# Mutating a nanobody against a ThiS family protein

The target, a ThiS family protein from Planctomycetaceae: MPRVFIPPHVRRLVDGQKQIEVEGSTVEKLVSNLDAQYPGVREVLCLDGALKPGLAVAVDGSMSNRGLHQSVKQESEVHFLPAVGGG

The starting nanobody, numbered sequentially along its chain: QVQLQESGGGLVQAGGSLRLSCTYSGQSSDIDFMGWFRQAPGKERETVATILVEKGITQYADAVKGRFTISRDNAKDTVYLEMNSLKPEDTAVYYCASGLDPTDLSAYKNWGQGTQVTVSS

The predicted pose of the binder on its target:
């Protein structure tokens, strides 16, 4: 399962965990499965069907410009992190 | 608690280069992100560059992409900002910070004292 690293502002929704193994082949599926297990996670990470303004995702150490559509491998490490600047 | 100390600021001509250093010490178990920030007179403090400490994942403001590089040296507990092709618009006080959520400047727990960078034409 992919390993999702939880950003600080979300950790209280997931019992203080810094990382969680979650199934999913895209970032969107990871968020959906996290929210199913920890209600409220989608609302904190997403707005209007996309990652919130100011939030970005990295997969396997590389910043993504695909947001929720970013594909994820079974052994991937996924980080939600603050976006910098205008984009 | 983390303590931060910046160095490397100064006066440089446009097109020149500087390297800022931020040495951190103390209890670092809660450091997720470190970054460089700047504030020019009459403007709000803005993010320049950030690094995810554990994985070395970097991000840059659009205004500095391709000119500035954030990096770290784990052996020295130091984060650097290498600034190349400097412009007068880069003139500001530069701050190093660490914290849990770099998208919210109020959520950064630890700030350095700042170092002045002045770029003359």
């Amino acid at each position: 399962m992919p390993r999702v690293f939880i950003p600080p502002h979300v950790r209280r929704l997931v019992d203080g965990q810094k990382q969680i193994e979650v199934e999913g082949s895209t970032v969107e599926k990871l968020v959906s499965n996290l929210d199913a297990q920890y209600p409220g996670v989608r609302e904190v990470l997403c707005l209007d069907g996309a990652l919130k303004p100011g939030l970005a995702v990295a997969v396997d150490g590389s910043m993504s410009n695909r947001g929720l559509h970013q594909s994820v491998k079974q052994e991937s490490e996924v980080h939600f992190l603050p976006a910098v600047g205008g984009g | 608690q983390v303590q931060l100390q910046e160095s490397g600021g100064g006066l440089v001509q446009a097109g020149g280069s500087l390297r800022l250093s931020c040495t951190y010490s103390g209890q670092s178990s809660d450091i997720d992100f470190m970054g460089w920030f700047r504030q020019a007179p009459g403007k709000e403090r803005e993010t320049v560059a950030t690094i995810l400490v554990e994985k070395g994942i970097t991000q840059y403001a659009d205004a500095v992409k391709g000119r500035f590089t954030i990096s770290r040296d784990n052996a020295k507990d130091t984060v650097y900002l290498e600034m190349n092709s400097l412009k007068p618009e880069d003139t500001a006080v530069y701050y190093c910070a660490s914290g849990l959520d770099p998208t919210d400047l109020s959520a950064y727990k630890n700030w350095g004292q700042g170092t002045q960078v002045t770029v003359s034409s």

Every structure and binding outcome here is computed rather than measured.

## Round 1: Thr50 to Ser

Q: What does removing a methyl group from this CDR2 residue do?

A: The variant is expected to be a much stronger binder and becomes the parent sequence, the best so far. Thr50 rests against target Val84, which Ser only grazes. Elsewhere, CDR3 gains contacts with target Val44, Leu55 and Pro82, while binder Asp32 loses its salt bridge to target Arg11 and binder Phe33 leaves target Leu81. The benefit may come from this resettling.

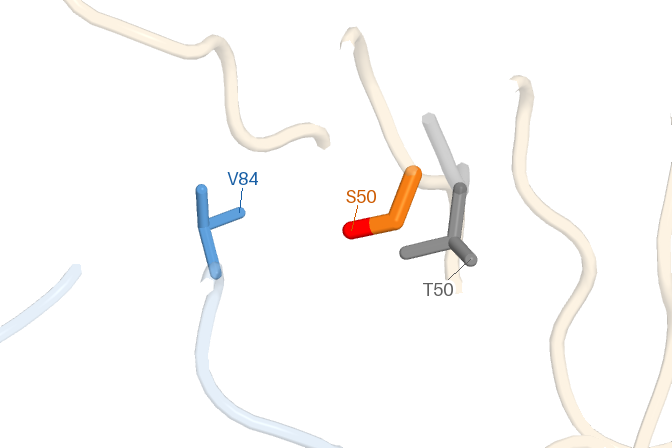
Thr50 to Ser beside target Val84, with the old side chain gray, the new one orange and target residues blue. Only one of the repeated predictions is pictured each time, with dashes for its possible hydrogen bonds; the description keeps to bonds found in a majority of the models.

## Round 2: Lys55 to Phe, Pro102 to Trp

Q: How do aromatic rings fare in CDR2 and CDR3?

A: Binding is more likely, by the model, and both mutations are carried forward. Phe55 keeps the lysine's contacts with target Phe5 and His79 but gives up its salt bridge to target Glu77. Trp102 retains target Pro7, Leu81 and Pro82, loses target Leu55 and adds target Pro8 and His9. Binder Asp101 stops hydrogen bonding to that histidine. Broad rings plausibly suit these ring-rich surfaces, though neither mutation is tested alone.

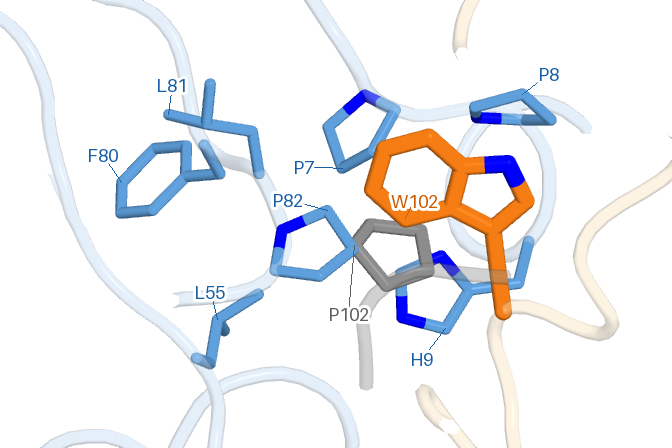
Pro102 to Trp among target Pro7, Pro8, His9, Leu81 and Pro82.

## Round 3: Asp32 to Gln, Phe55 to Leu, Leu105 to Pro

Q: What follows from mutating all three CDRs together?

A: A much weaker binder is expected, with no reliable placement on the target. In the parent sequence, Asp32 grazes target Pro8, Phe55 covers target Phe5 and His79, and Leu105 meets target Gly54, Leu55 and Pro82. Losing the ring or constraining CDR3 with proline could each contribute.

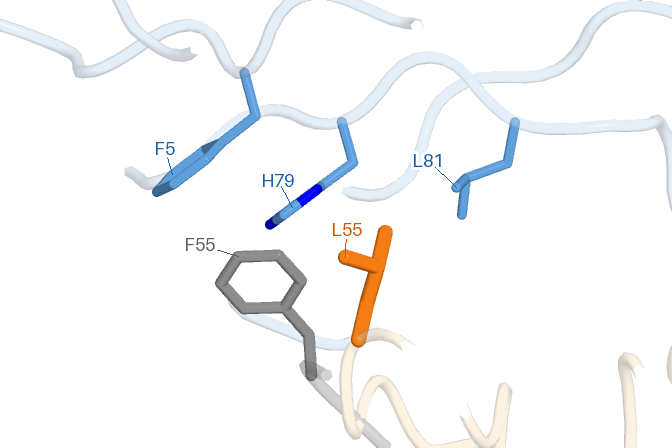
Phe55 to Leu near target Phe5, His79 and Leu81.

## Round 4: Asp101 to Ser

Q: What happens when this CDR3 residue loses its charge?

A: By the model, the variant is far less likely to bind, and no dependable complex emerges. Asp101 has no consistent target contact in the parent sequence, so contacts do not explain this. It may help shape the loop carrying Trp102.

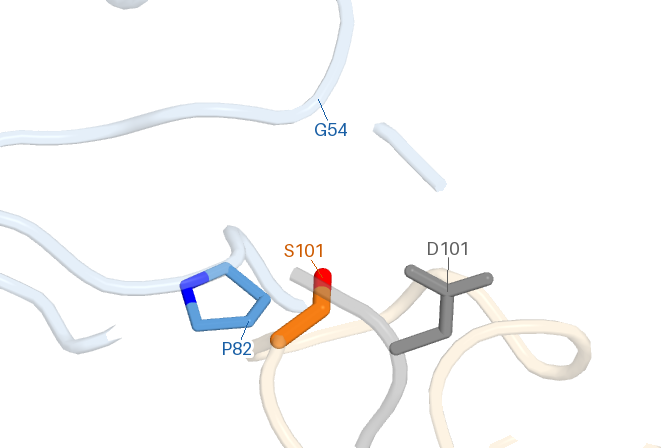
Asp101 to Ser near target Gly54 and Pro82, with the variant laid onto the parent's pose.

## Round 5: Phe33 to Met

Q: How does a flexible chain compare with a ring in CDR1?

A: Predicted binding is about the same, and the parent sequence stays. Phe33 touches target Leu81 and Pro82, while Met reaches only Pro82, suggesting that the Leu81 contact is dispensable here.

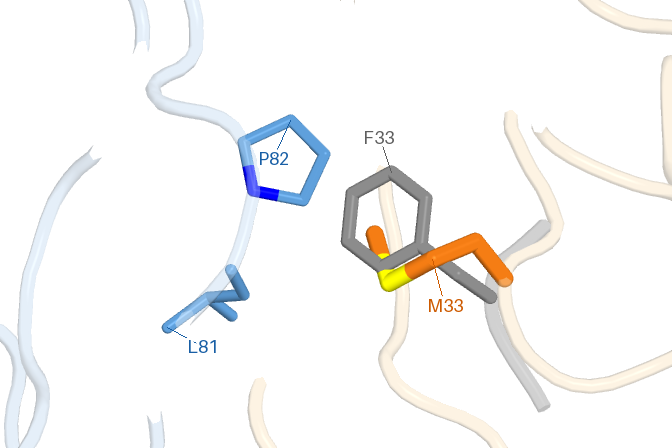
Phe33 to Met beside target Leu81 and Pro82.

## Round 6: Leu105 to Phe

Q: What does a larger hydrophobic residue do at this CDR3 position?

A: The variant is about as likely to bind, by the model, so Leu stays. Both side chains lie against target Gly54, Leu55 and Pro82. The ring apparently fits without adding anything.

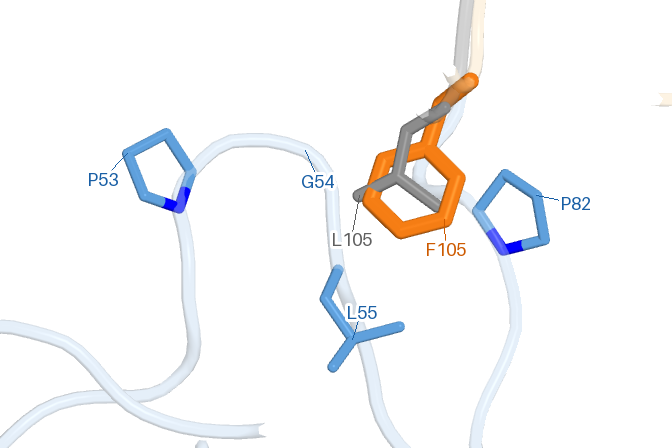
Leu105 to Phe near target Gly54, Leu55 and Pro82.

## Round 7: Ser50 to Thr, Leu52 to Phe, Trp102 to Pro

Q: How do two reversions combine with a new CDR2 ring?

A: The combination is expected to bind much more weakly and is dropped. Thr50 restores packing on target Val84, and Phe52 adds target Leu81 to its His79 contact. However, Pro102 keeps only target Pro82 from the tryptophan's patch, and binder Leu100 and Leu105 also lose contacts. The diminished CDR3 interface is a plausible cause.

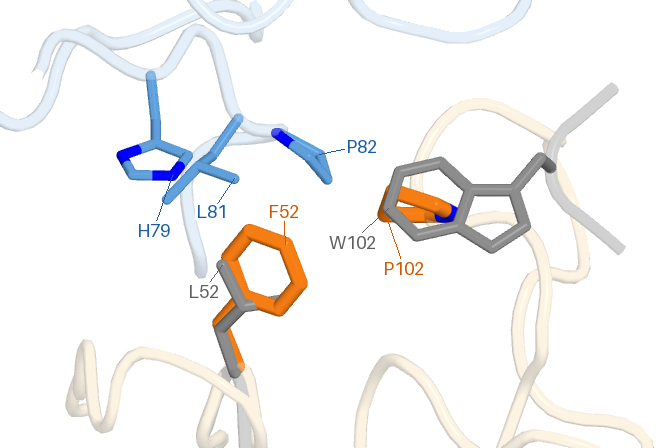
Trp102 to Pro and Leu52 to Phe near target His79, Leu81 and Pro82, with the old binder laid onto the new pose.

## Round 8: Ser50 to Tyr, Phe55 to Tyr, Ile57 to Leu

Q: How does CDR2 respond to two tyrosines and a leucine?

A: The model makes binding far less likely, and the parent sequence stands. Tyr50 packs against target Pro82 and Val84 and hydrogen bonds to the Pro82 backbone, while binder Gln59 loses its own bond there. Tyr55 keeps the phenylalanine's partners. Leu57 holds target His79 but trades target Ala58 and Gly61 for Leu81. The new contacts may come at the cost of a better arrangement.

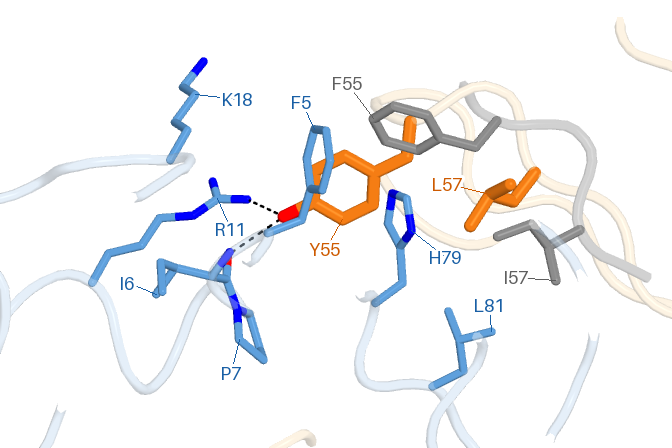
Ile57 to Leu and Phe55 to Tyr near target Phe5, His79 and Leu81.

## Round 9: Phe33 to His

Q: What does a more polar ring do in CDR1?

A: This variant is expected to be a weaker binder and is set aside. His33 keeps target Pro82 and loses target Leu81, while binder Leu52 and Trp102 pick up target Leu81 and Phe80, respectively. Met loses the same contact without penalty, so polarity is the likelier problem.

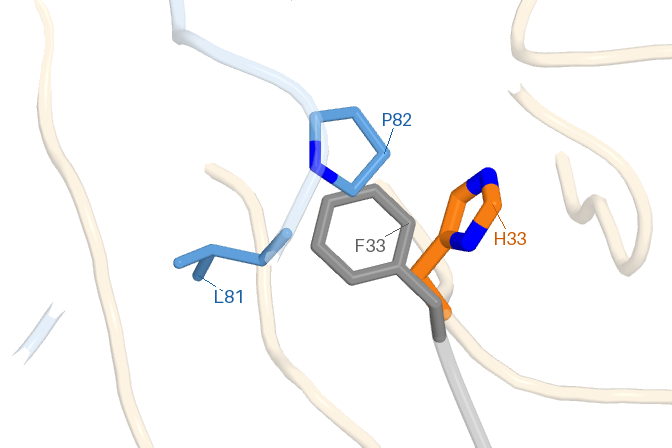
Phe33 to His beside target Leu81 and Pro82.

## Round 10: Leu52 to Phe, Phe55 to Lys, Trp102 to Pro

Q: What if the original residues return at 55 and 102, alongside Phe52?

A: Binding becomes far less likely, by the model, and nothing is kept. Lys55 regains its salt bridge to target Glu77, and Phe52 again adds target Leu81, but Pro102 merely brushes target His9. Losing the tryptophan's broad contact probably matters, though Phe52 accompanies that loss both here and in round 7.

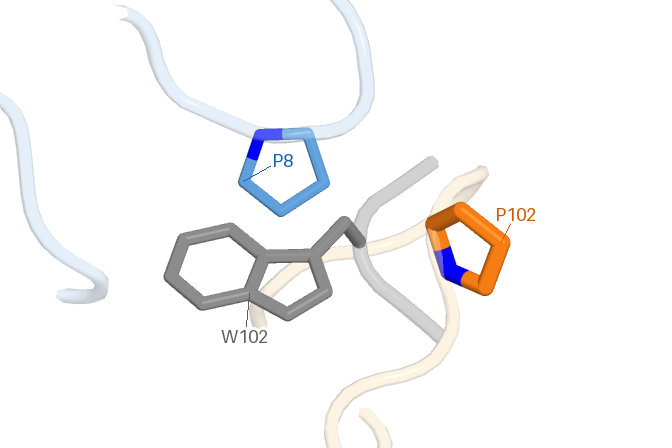
Trp102 to Pro near target Pro8, with the old binder laid onto the new pose.

## Round 11: Leu52 to Phe, Ile57 to Tyr

Q: How do aromatic residues fare at these two CDR2 sites?

A: The expected result is a much weaker binder, whose position on the target is uncertain. In the parent sequence, Leu52 and Ile57 both touch target His79, with Ile57 also against target Ala58 and Gly61. Two rings may crowd this shared surface.

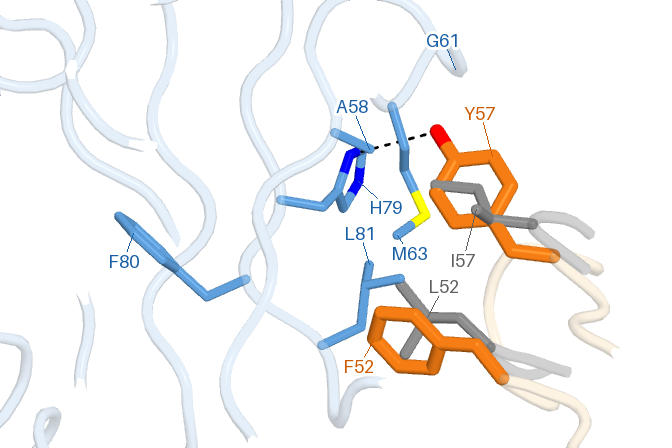
Ile57 to Tyr and Leu52 to Phe near target Ala58, Gly61 and His79.

## Round 12: Ser29 to Gln, Leu105 to Val

Q: What comes of lengthening a CDR1 side chain and shortening one in CDR3?

A: The pair is less likely to bind, by the model, and is not retained. Neither residue at binder position 29 contacts the target consistently. Val105 keeps target Gly54 and Pro82 but misses target Leu55. Its shorter reach may be responsible, although Gln29 could act indirectly.

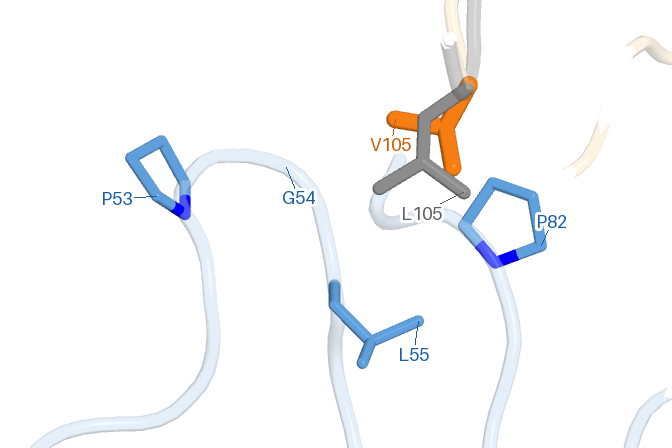
Leu105 to Val near target Gly54, Leu55 and Pro82.

## Round 13: Phe55 to Arg, Thr58 to Ile, Leu100 to Pro

Q: What do two CDR2 mutations and a CDR3 proline do together?

A: Much weaker binding is predicted, so the parent sequence remains. The contacts offer little explanation: Arg55 still meets target Phe5 and His79, Ile58 grazes target Met63 as Thr does, and Pro100 keeps target Pro82.

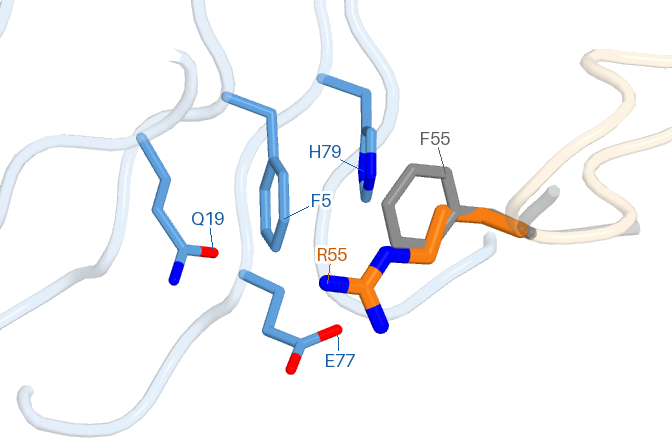
Phe55 to Arg near target Phe5, Glu77 and His79.

## Round 14: Phe55 to Leu, Leu105 to Val

Q: What is the effect of trimming two hydrophobic side chains?

A: By the model, this variant is far less likely to bind, and it has no trustworthy pose. Val105 appears in round 12 with a smaller penalty, which suggests that the Phe55 ring against target Phe5 and His79 matters.

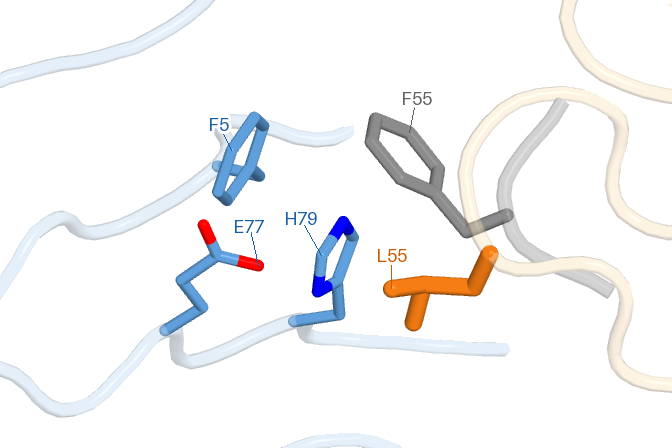
Phe55 to Leu near target Phe5, Glu77 and His79.

## Round 15: Ile57 to Leu

Q: What happens when only the branching of this CDR2 side chain changes?

A: The variant is expected to be a far weaker binder and cannot be placed with confidence. Isoleucine branches closer to the backbone, a shape that seems to suit target Ala58, Gly61 and His79. This mutation could also account for round 8.

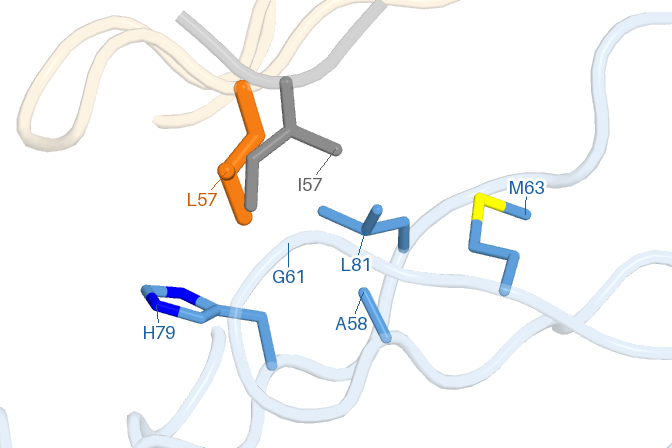
Ile57 to Leu near target Ala58, Gly61 and His79.

## Round 16: Ser28 to Thr, Phe33 to Leu, Ser50 to Thr

Q: How do two CDR1 mutations combine with the original Thr50?

A: The model finds binding more likely, and all three enter the parent sequence. Binder position 28 has no consistent target contact either way. Leu33 keeps target Pro82 but not Leu81, Thr50 packs against target Val84 again, and binder Leu105 loses target Leu55. No single mutation can be credited, but comparison with round 1 suggests that the preference at position 50 depends on its surroundings.

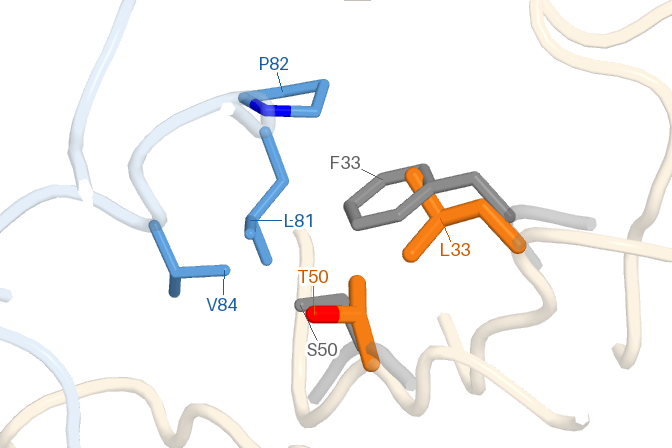
Phe33 to Leu and Ser50 to Thr beside target Leu81, Pro82 and Val84.

## Round 17: Asp30 to Ser

Q: What does removing a negative charge from CDR1 do?

A: The expected binding strength is essentially unchanged, so Asp stays. Neither side chain contacts the target consistently. Binder Leu105 regains target Leu55 without evident benefit.

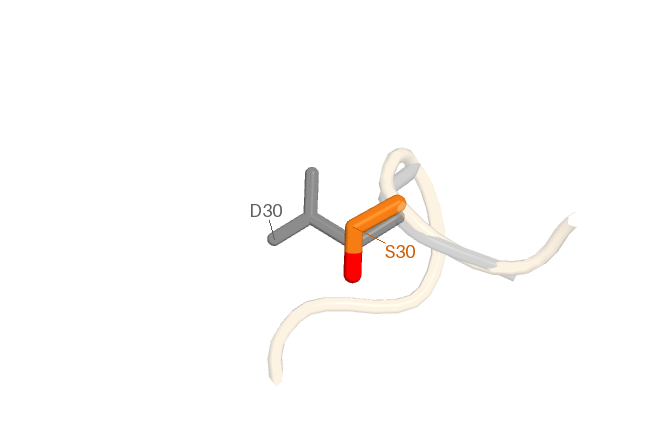
Asp30 to Ser, with no target residue close enough to be drawn.

## What this target wants from a binder

The best design comes from round 16 and is expected to be a much stronger binder than the start, with a confidently predicted interface. It carries Ser28 to Thr, Phe33 to Leu, Lys55 to Phe and Pro102 to Trp.

Its sequence: QVQLQESGGGLVQAGGSLRLSCTYSGQTSDIDLMGWFRQAPGKERETVATILVEFGITQYADAVKGRFTISRDNAKDTVYLEMNSLKPEDTAVYYCASGLDWTDLSAYKNWGQGTQVTVSS

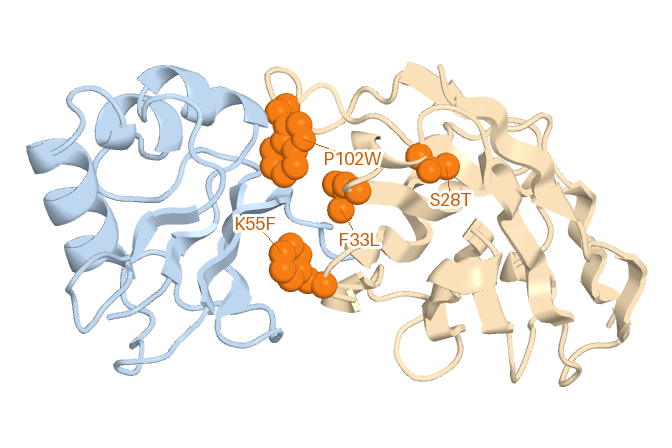
The final complex, with the target pale blue, the binder pale orange and side chains that differ from the start as orange spheres.

The predictions favor a largely hydrophobic binding face. Binder Trp102 spans target Pro7, Pro8, His9, Leu81 and Pro82, and Phe55 covers target Phe5 and His79, so both sites appear to suit aromatic rings. Binder Ile57 fits target Ala58, Gly61 and His79, with Leu52 alongside. Binder leucines 33, 100 and 105 gather around target Pro82, with Met tolerated at 33 and Phe at 105.

Toward the target's tail, binder Thr47 and a small residue at 50 meet Val84, binder Gln59 hydrogen bonds to the Pro82 and Val84 backbone, and binder Asp62 rests against Gly86 and Gly87.

The predictions disfavor Leu at binder position 57, His at 33 and Ser at 101, even though Asp101 lacks a lasting target contact. With less certainty, because these mutations come in groups, they also disfavor Phe at 52, Tyr at 50, Val at 105 and removing the aromatic ring at 55 or 102.